Researcher: A lone phenylalanine sits among the glutamates on the strands of this site, which belongs to a DUF4873 domain-containing protein from Streptomycetaceae.

The target sequence is MDDIEDNQPTEAYIGPATVVTSSGFIPVEAELFIRPDPTGTTVLKTWSGHLEADTDVNLFAVATSPCTLRLPDGREGTFMPGAVTVGTGVIPVTGRGLAPFASE

The starting minibinder is PSEAQRARMRELLLRHGQAMARGDVREADRLMREILDHAKETGSPMFRRMAERAGERHMAFRARMAAQ

Backbone model:
């Protein structure tokens, strides 16, 4: 039940972003974190967090697997949406591959 | 919220997670208060929800520390 975020986060992104879907673009505000791989020699990192869409944006367009997140600078990353929060607009994020906000 | 307000929230959330990851209860408590104060001062519903999520992580962290 506890948050698996015990690994020490090394980077975060708080800011605007866009979820790119087949039916259009969803403007969101992102709260994202990068955590290092505990093995230490590989630069594999995980990223996760939450996105928040505007008040009444419909979220069915992000109902299934993988979604694309685009930052204002054009960088993109892939994520798996989690169970939508009871309130509207909040989308939990499990990142796939490289975080689009990583400084590297 | 302004870019400065976002940058401060980012720093607070990052340091809070780091304190929890190393088991530093006093620092995690201090940062949690700062997160709550920043969200209230900013008046952003998004920051309030970020603070609430941080609070849930904080409560889980405190429960883990109390069980040790």
């Amino acid at each position: 039940m506890d948050d698996i975020e015990d690994n020490q986060p090394t980077e975060a992104y708080i800011g605007p972003a866009t979820v790119v879907t087949s039916s259009g673009f969803i403007p969101v505000e992102a709260e994202l974190f990068i955590r290092p791989d505990p093995t230490g020699t590989t630069v594999l990192k995980t990223w996760s967090g939450h996105l928040e869409a505007d008040t009444d944006v419909n979220l069915f367009a992000v109902a299934t697997s993988p979604c694309t997140l685009r930052l204002p600078d054009g960088r993109e990353g892939t994520f798996m949406p989690g169970a939508v929060t009871v309130g509207t607009g909040v989308i939990p994020v499990t990142g796939r591959g490289l975080a689009p906000f990583a400084s590297e | 919220p302004s870019e400065a307000q976002r940058a401060r929230m980012r720093e607070l959330l990052l340091r809070h997670g780091q304190a929890m990851a190393r088991g530093d209860v006093r620092e995690a408590d201090r940062l949690m208060r700062e997160i709550l104060d920043h969200a209230k001062e900013t008046g952003s519903p998004m920051f309030r929800r970020m603070a609430e999520r941080a609070g849930e992580r904080h409560m889980a962290f405190r429960a883990r520390m109390a069980a040790q």

How do they meet?

Modeller: Every structure and outcome here is a computed prediction, and none is a laboratory measurement. The binder's first helix lies against the target's Pro9, Ala12, Ile14 and Phe33. Its third helix faces the target's His50 and the acidic Glu29, Glu31 and Glu52. Each variant is compared with the template, meaning the best binder so far.

Researcher: What happens with lysine in place of Met46 and glutamine in place of Met50, both in the third helix?

Modeller: That variant is predicted to bind much more weakly. Met46 rests on the target's Glu29 and Glu52, which lysine only grazes despite its opposite charge. Met50 covers the target's Ile14 and Glu31, whereas glutamine just hydrogen-bonds to Glu31, and the binder shifts. Lost nonpolar packing may be the cause, though neither change is isolated.

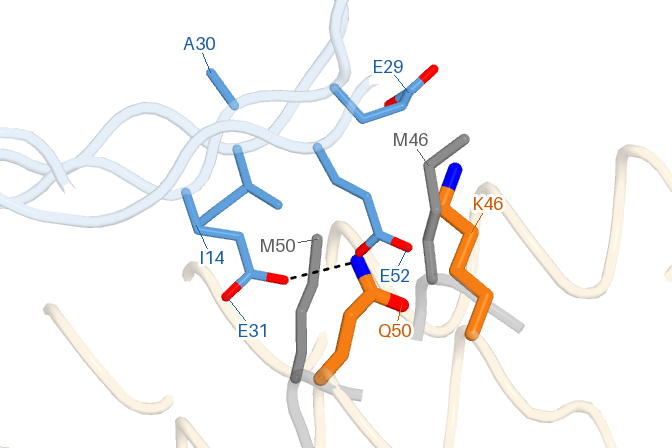
Lysine in place of Met46 and glutamine in place of Met50, with old side chains gray, new ones orange, and target Ile14, Glu29, Glu31 and Glu52 blue. The close-ups each come from a single predicted structure, whose polar contacts are dashed; some don't hold up in repeat predictions, and the text doesn't count them.

Researcher: And arginine in place of Glu11 in the first helix, with lysine in place of Ala60 in the third?

Modeller: The pair comes out ahead in the prediction, and both changes enter the template. Neither position touches the target steadily before or after, so contacts don't explain the gain. Added positive charge may suit this acidic target.

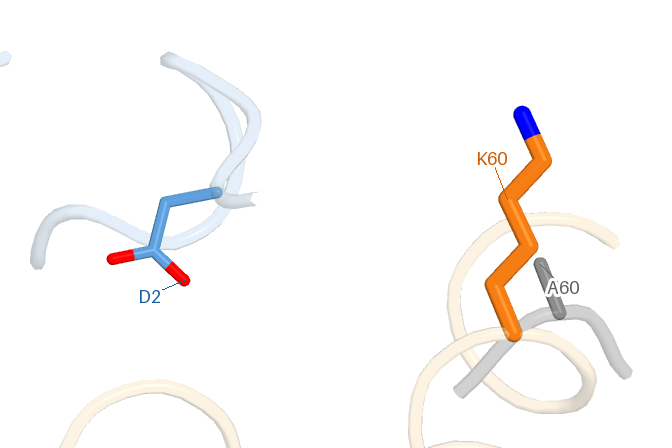
Lysine in place of Ala60, with target Asp2.

Researcher: What about alanine in place of Gly17, in the first helix?

Modeller: It is predicted to strengthen binding and is carried forward. Glycine hardly reaches the target's Pro9, while alanine's methyl group sits against that loop residue. Better packing and a steadier helix plausibly outweigh what the binder's Gln18 loses: its contact with target Gln8 and its hydrogen bond to the Pro9 backbone.

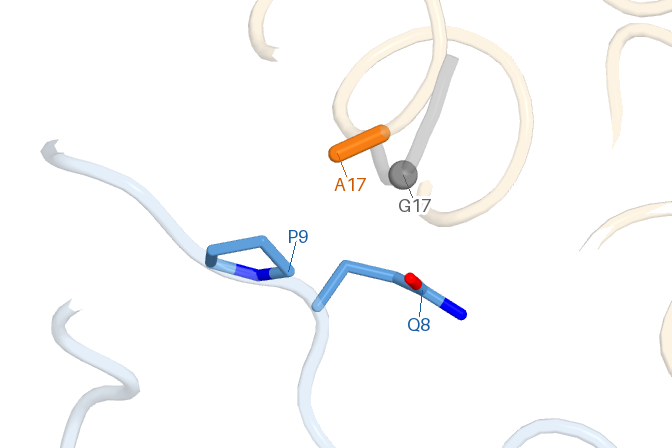
Alanine in place of Gly17, with target Gln8 and Pro9.

Researcher: In the same helix, how does isoleucine in place of Arg10 fare?

Modeller: The change is predicted to be harmful. In the template, Arg10 lies on the target's Ala12 and Ile14 and hydrogen-bonds to the Ala12 backbone. Isoleucine keeps that packing and adds target Tyr13, but its side chain cannot make the bond. Here the extra packing apparently falls short of compensating.

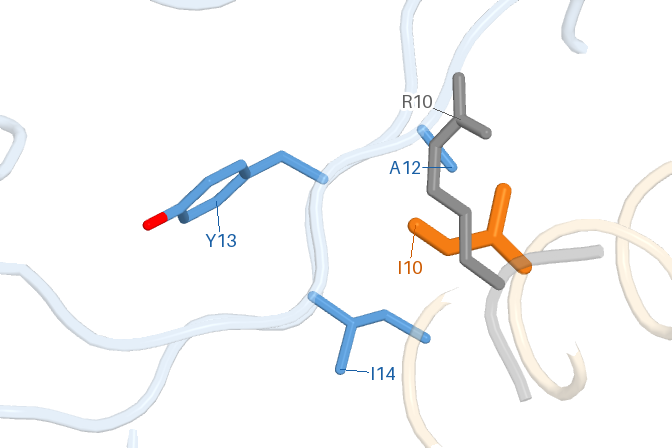
Isoleucine in place of Arg10, with target Ala12, Tyr13 and Ile14.

Researcher: What of methionine in place of Arg49 and tyrosine in place of Arg53, in the third helix?

Modeller: Together they are predicted to weaken binding greatly. Arg49 forms a salt bridge with the target's Glu52, while Arg53 pairs with its Glu31 and hydrogen-bonds to its His50. With both neutral, the binder cannot be placed reliably, which suggests that this acidic patch needs a positive partner.

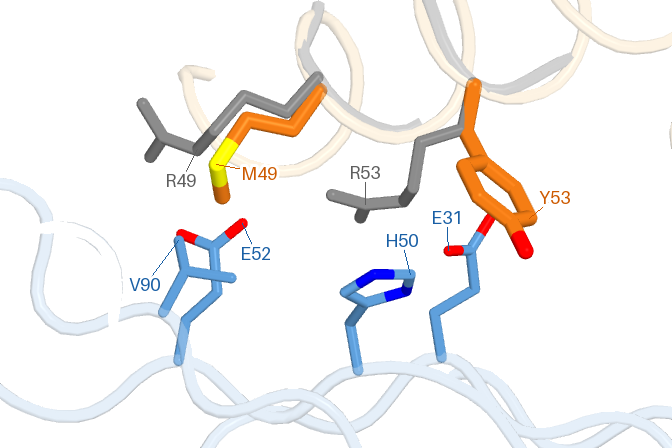
Methionine in place of Arg49 and tyrosine in place of Arg53, laid onto the template's pose, with target Glu31, His50 and Glu52.

Researcher: Suppose that helix has tyrosine in place of Met50 and tyrosine in place of Arg64.

Modeller: This variant comes out far behind in the prediction. Tyr50 keeps the target's Glu31 but loses its Ile14. Tyr64 lies against target Glu5 and Gln8, giving up arginine's salt bridge to Asp6, and the binder moves. Either the bulky ring at 50 or the lost charge could be responsible.

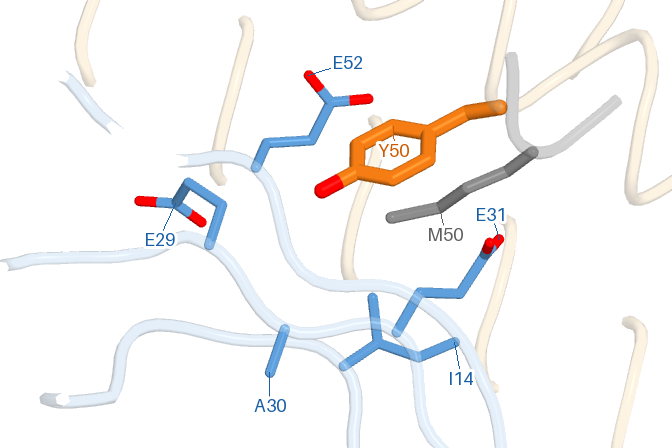
Tyrosine in place of Met50, with target Ile14, Glu29, Glu31 and Glu52.

Researcher: And asparagine in place of Leu14, in the first helix, with lysine in place of Arg49?

Modeller: The pair is predicted to be harmless, but without a gain the template stays. Leucine's packing against target Pro9, Glu11 and Ala12 gives way to a hydrogen bond to the Ile14 backbone as the binder resettles. Lysine preserves the salt bridge to target Glu52, touches Val90 and bonds to the Thr88 backbone, so it seems able to stand in for arginine.

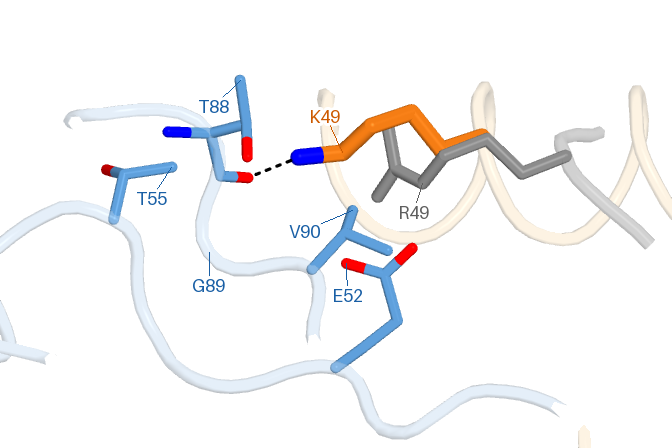
Lysine in place of Arg49, with target Glu52, Thr88 and Val90.

Researcher: What does valine in place of Arg10 do?

Modeller: It is predicted to weaken binding. Valine still meets the target's Ala12 and Ile14, but the backbone hydrogen bond goes. As with isoleucine, that loss may matter, and branching close to the backbone also tends to suit helices poorly.

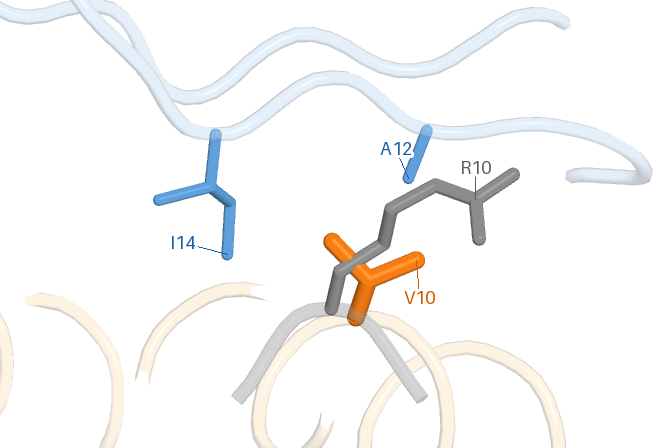
Valine in place of Arg10, with target Ala12 and Ile14.

Researcher: How about leucine in place of Ala17 and asparagine in place of Met46?

Modeller: The prediction puts this variant far behind. The binder is displaced, with Leu17 on the target's Phe33 instead of Pro9, while Asn46 retains target Glu52 but loses Glu29. Leucine may be too large for alanine's spot, or the shorter, polar asparagine may pack too little.

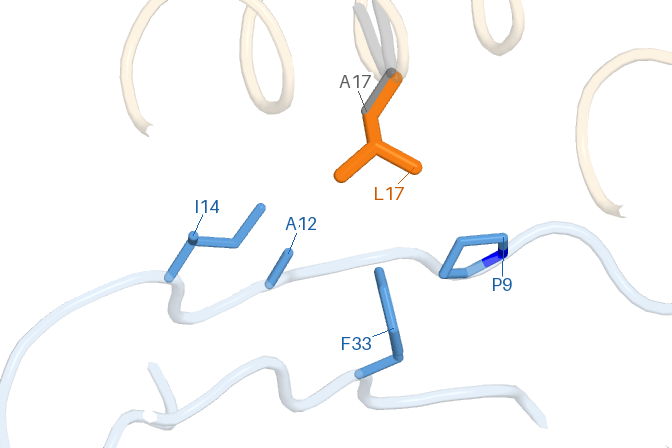
Leucine in place of Ala17, with the old binder laid onto the new pose beside target Pro9, Ala12, Ile14 and Phe33.

Researcher: And glutamate in place of Gln5 in the first helix, with lysine in place of Glu56 in the third?

Modeller: They come out level with the template in the prediction and are not kept. Neither position has a lasting target contact in either form. The binder's Arg6 loses touch with target Gly15, at no evident cost.

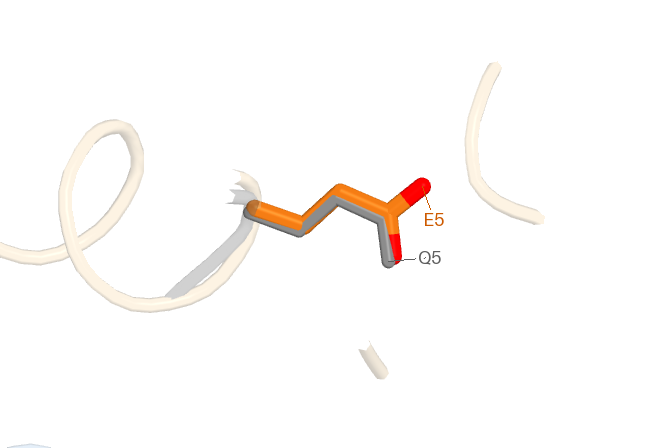
Glutamate in place of Gln5, with no target residue near enough to draw.

Researcher: What follows from valine in place of Arg6, in the first helix?

Modeller: Predicted binding is about the same, so the template stands. Arg6 lies over the target's Ile14 and Gly15 and forms a salt bridge with Glu29, which valine only brushes. The binder shifts and its Arg10 takes over that bridge, which may explain the tolerance.

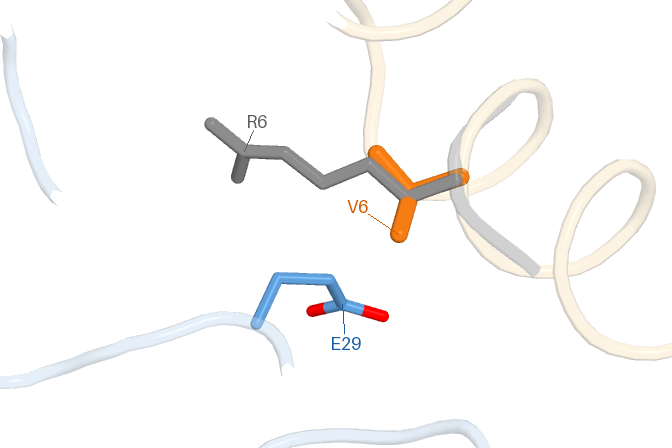
Valine in place of Arg6, with the old binder laid onto the new pose beside target Glu29.

Researcher: Further along that helix, what about alanine in place of Leu13?

Modeller: This change is predicted to be harmless, though it is not adopted. Leucine rests on the target's Phe33, while alanine meets its Ile14 in a shifted pose. The binder's Arg10 picks up target Gly15, Pro16 and Glu29, perhaps making up for the smaller side chain.

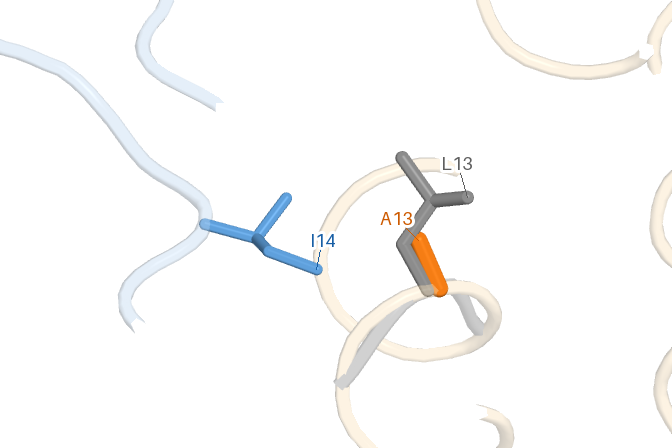
Alanine in place of Leu13, with the old binder laid onto the new pose beside target Ile14.

Researcher: What about leucine in place of Arg10 together with valine in place of Met50?

Modeller: The variant comes out roughly even in the prediction, leaving the template unchanged. Leucine loses the bond to target Ala12 but packs along Ala12, Tyr13 and Ile14. Valine keeps only target Glu31, while the binder's Met9 and Leu13 now reach Ile14. Arg10's hydrogen bond thus looks dispensable here, possibly because leucine suits a helix better than isoleucine or valine, though the paired change leaves that uncertain.

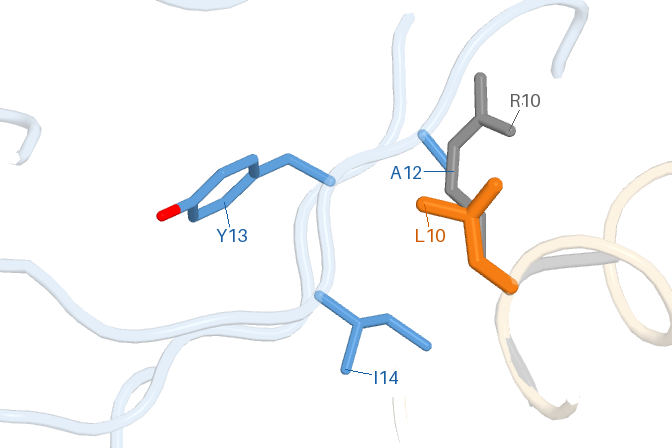
Leucine in place of Arg10, with target Ala12, Tyr13 and Ile14.

Researcher: And methionine in place of Phe61 in the third helix, with arginine in place of Gln68 at the tail?

Modeller: These are predicted to be very harmful. Neither position holds a steady target contact before or after, and the contacts offer no clear explanation. Phe61 might support the binder's own fold. Added positive charge is evidently no guarantee of improvement.

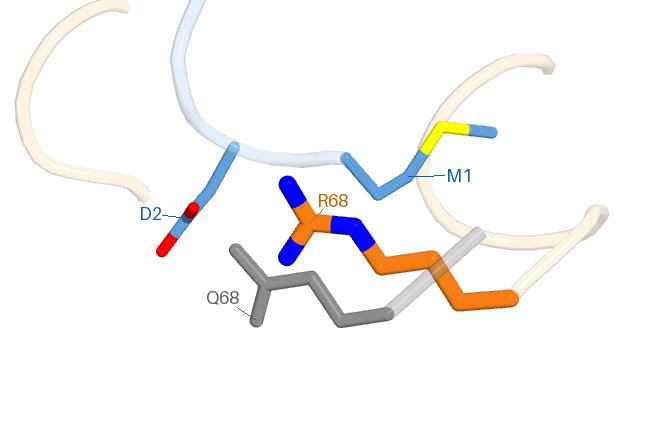
Arginine in place of Gln68, with target Met1 and Asp2.

Researcher: What does methionine in place of Arg53 do?

Modeller: The variant is predicted to bind far more weakly. Methionine cannot reproduce arginine's salt bridge to target Glu31 and is a poor hydrogen-bond partner for His50, and no dependable pose emerges. Because this change stands alone, it points to Arg53 as an anchor whose loss could also account for the earlier result with tyrosine there.

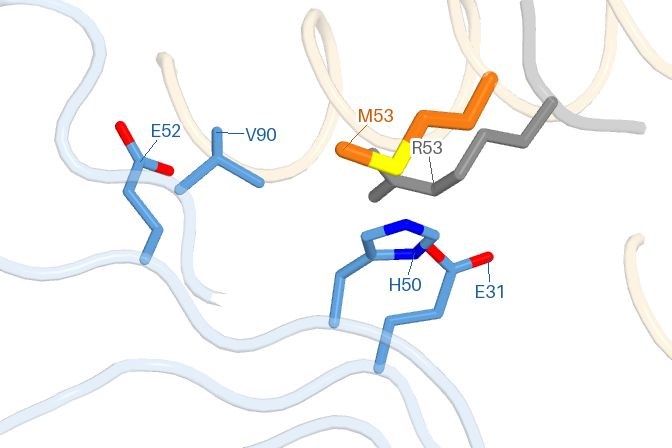
Methionine in place of Arg53, with target Glu31, His50, Glu52 and Val90.

Researcher: How does methionine in place of Arg22, in the first helix, compare?

Modeller: It is predicted to be harmless and is not carried forward. Neither side chain engages the target steadily, so this particular charge appears to matter little.

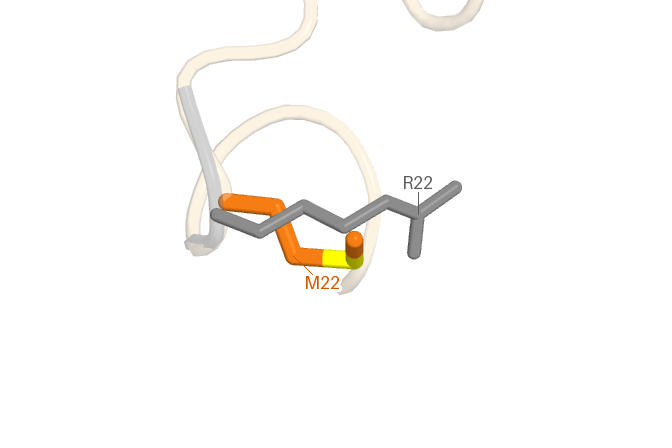
Methionine in place of Arg22, with no target residue near enough to draw.

Researcher: And valine in place of Arg10 combined with asparagine in place of Leu14?

Modeller: The combination comes out about level in the prediction. In a shifted pose, valine only skims the target's Ile14, Gly15 and Glu29, while asparagine trades leucine's packing for a hydrogen bond to the Ile14 backbone. Since valine alone falls behind, asparagine seems to offset its cost, perhaps through that new bond.

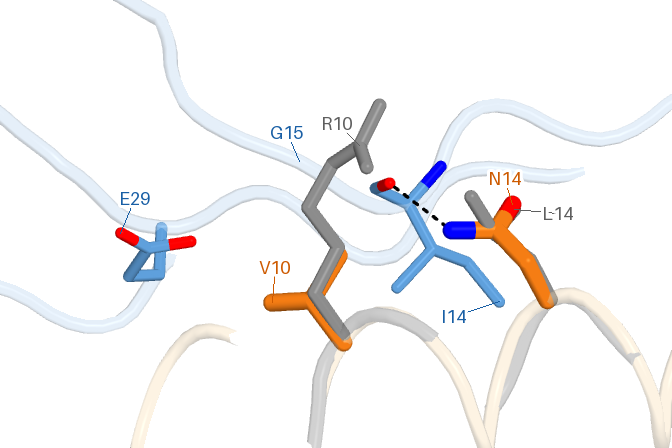
Valine in place of Arg10 and asparagine in place of Leu14, with the old binder laid onto the new pose beside target Ile14, Gly15 and Glu29.

Researcher: Which design is best overall?

Modeller: It is the template with arginine in place of Glu11, alanine in place of Gly17 and lysine in place of Ala60. It is predicted to bind much more tightly than the start, with a confidently modelled interface.

Its sequence is PSEAQRARMRRLLLRHAQAMARGDVREADRLMREILDHAKETGSPMFRRMAERAGERHMKFRARMAAQ

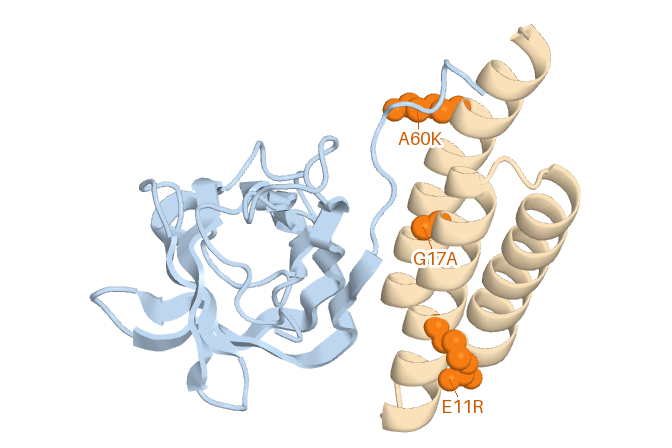
The whole final complex, with the target pale blue, the binder pale orange and side chains that differ from the start as orange spheres.

Researcher: So what does this target want from a binder?

Modeller: The predictions favor positive side chains facing its acidic strands, most clearly Arg53 against target Glu31 and His50, along with arginine or perhaps lysine at binder position 49 for Glu52. They also favor a small alanine at 17 against target Pro9. At binder position 10, arginine beats isoleucine or valine as single changes, while positions 6, 13 and 14 tolerate some substitution as the pose adjusts.

On the less certain evidence of paired changes, the predictions favor methionine at 46, methionine or valine at 50, Arg64 facing target Asp6, and Arg11 with Lys60 outside the contacts. They argue against polar residues at 46 and 50, bulk at 17, tyrosine at 50 and 64, and replacing Phe61 and Gln68 together. The clearest thing to avoid is a neutral side chain in place of Arg53.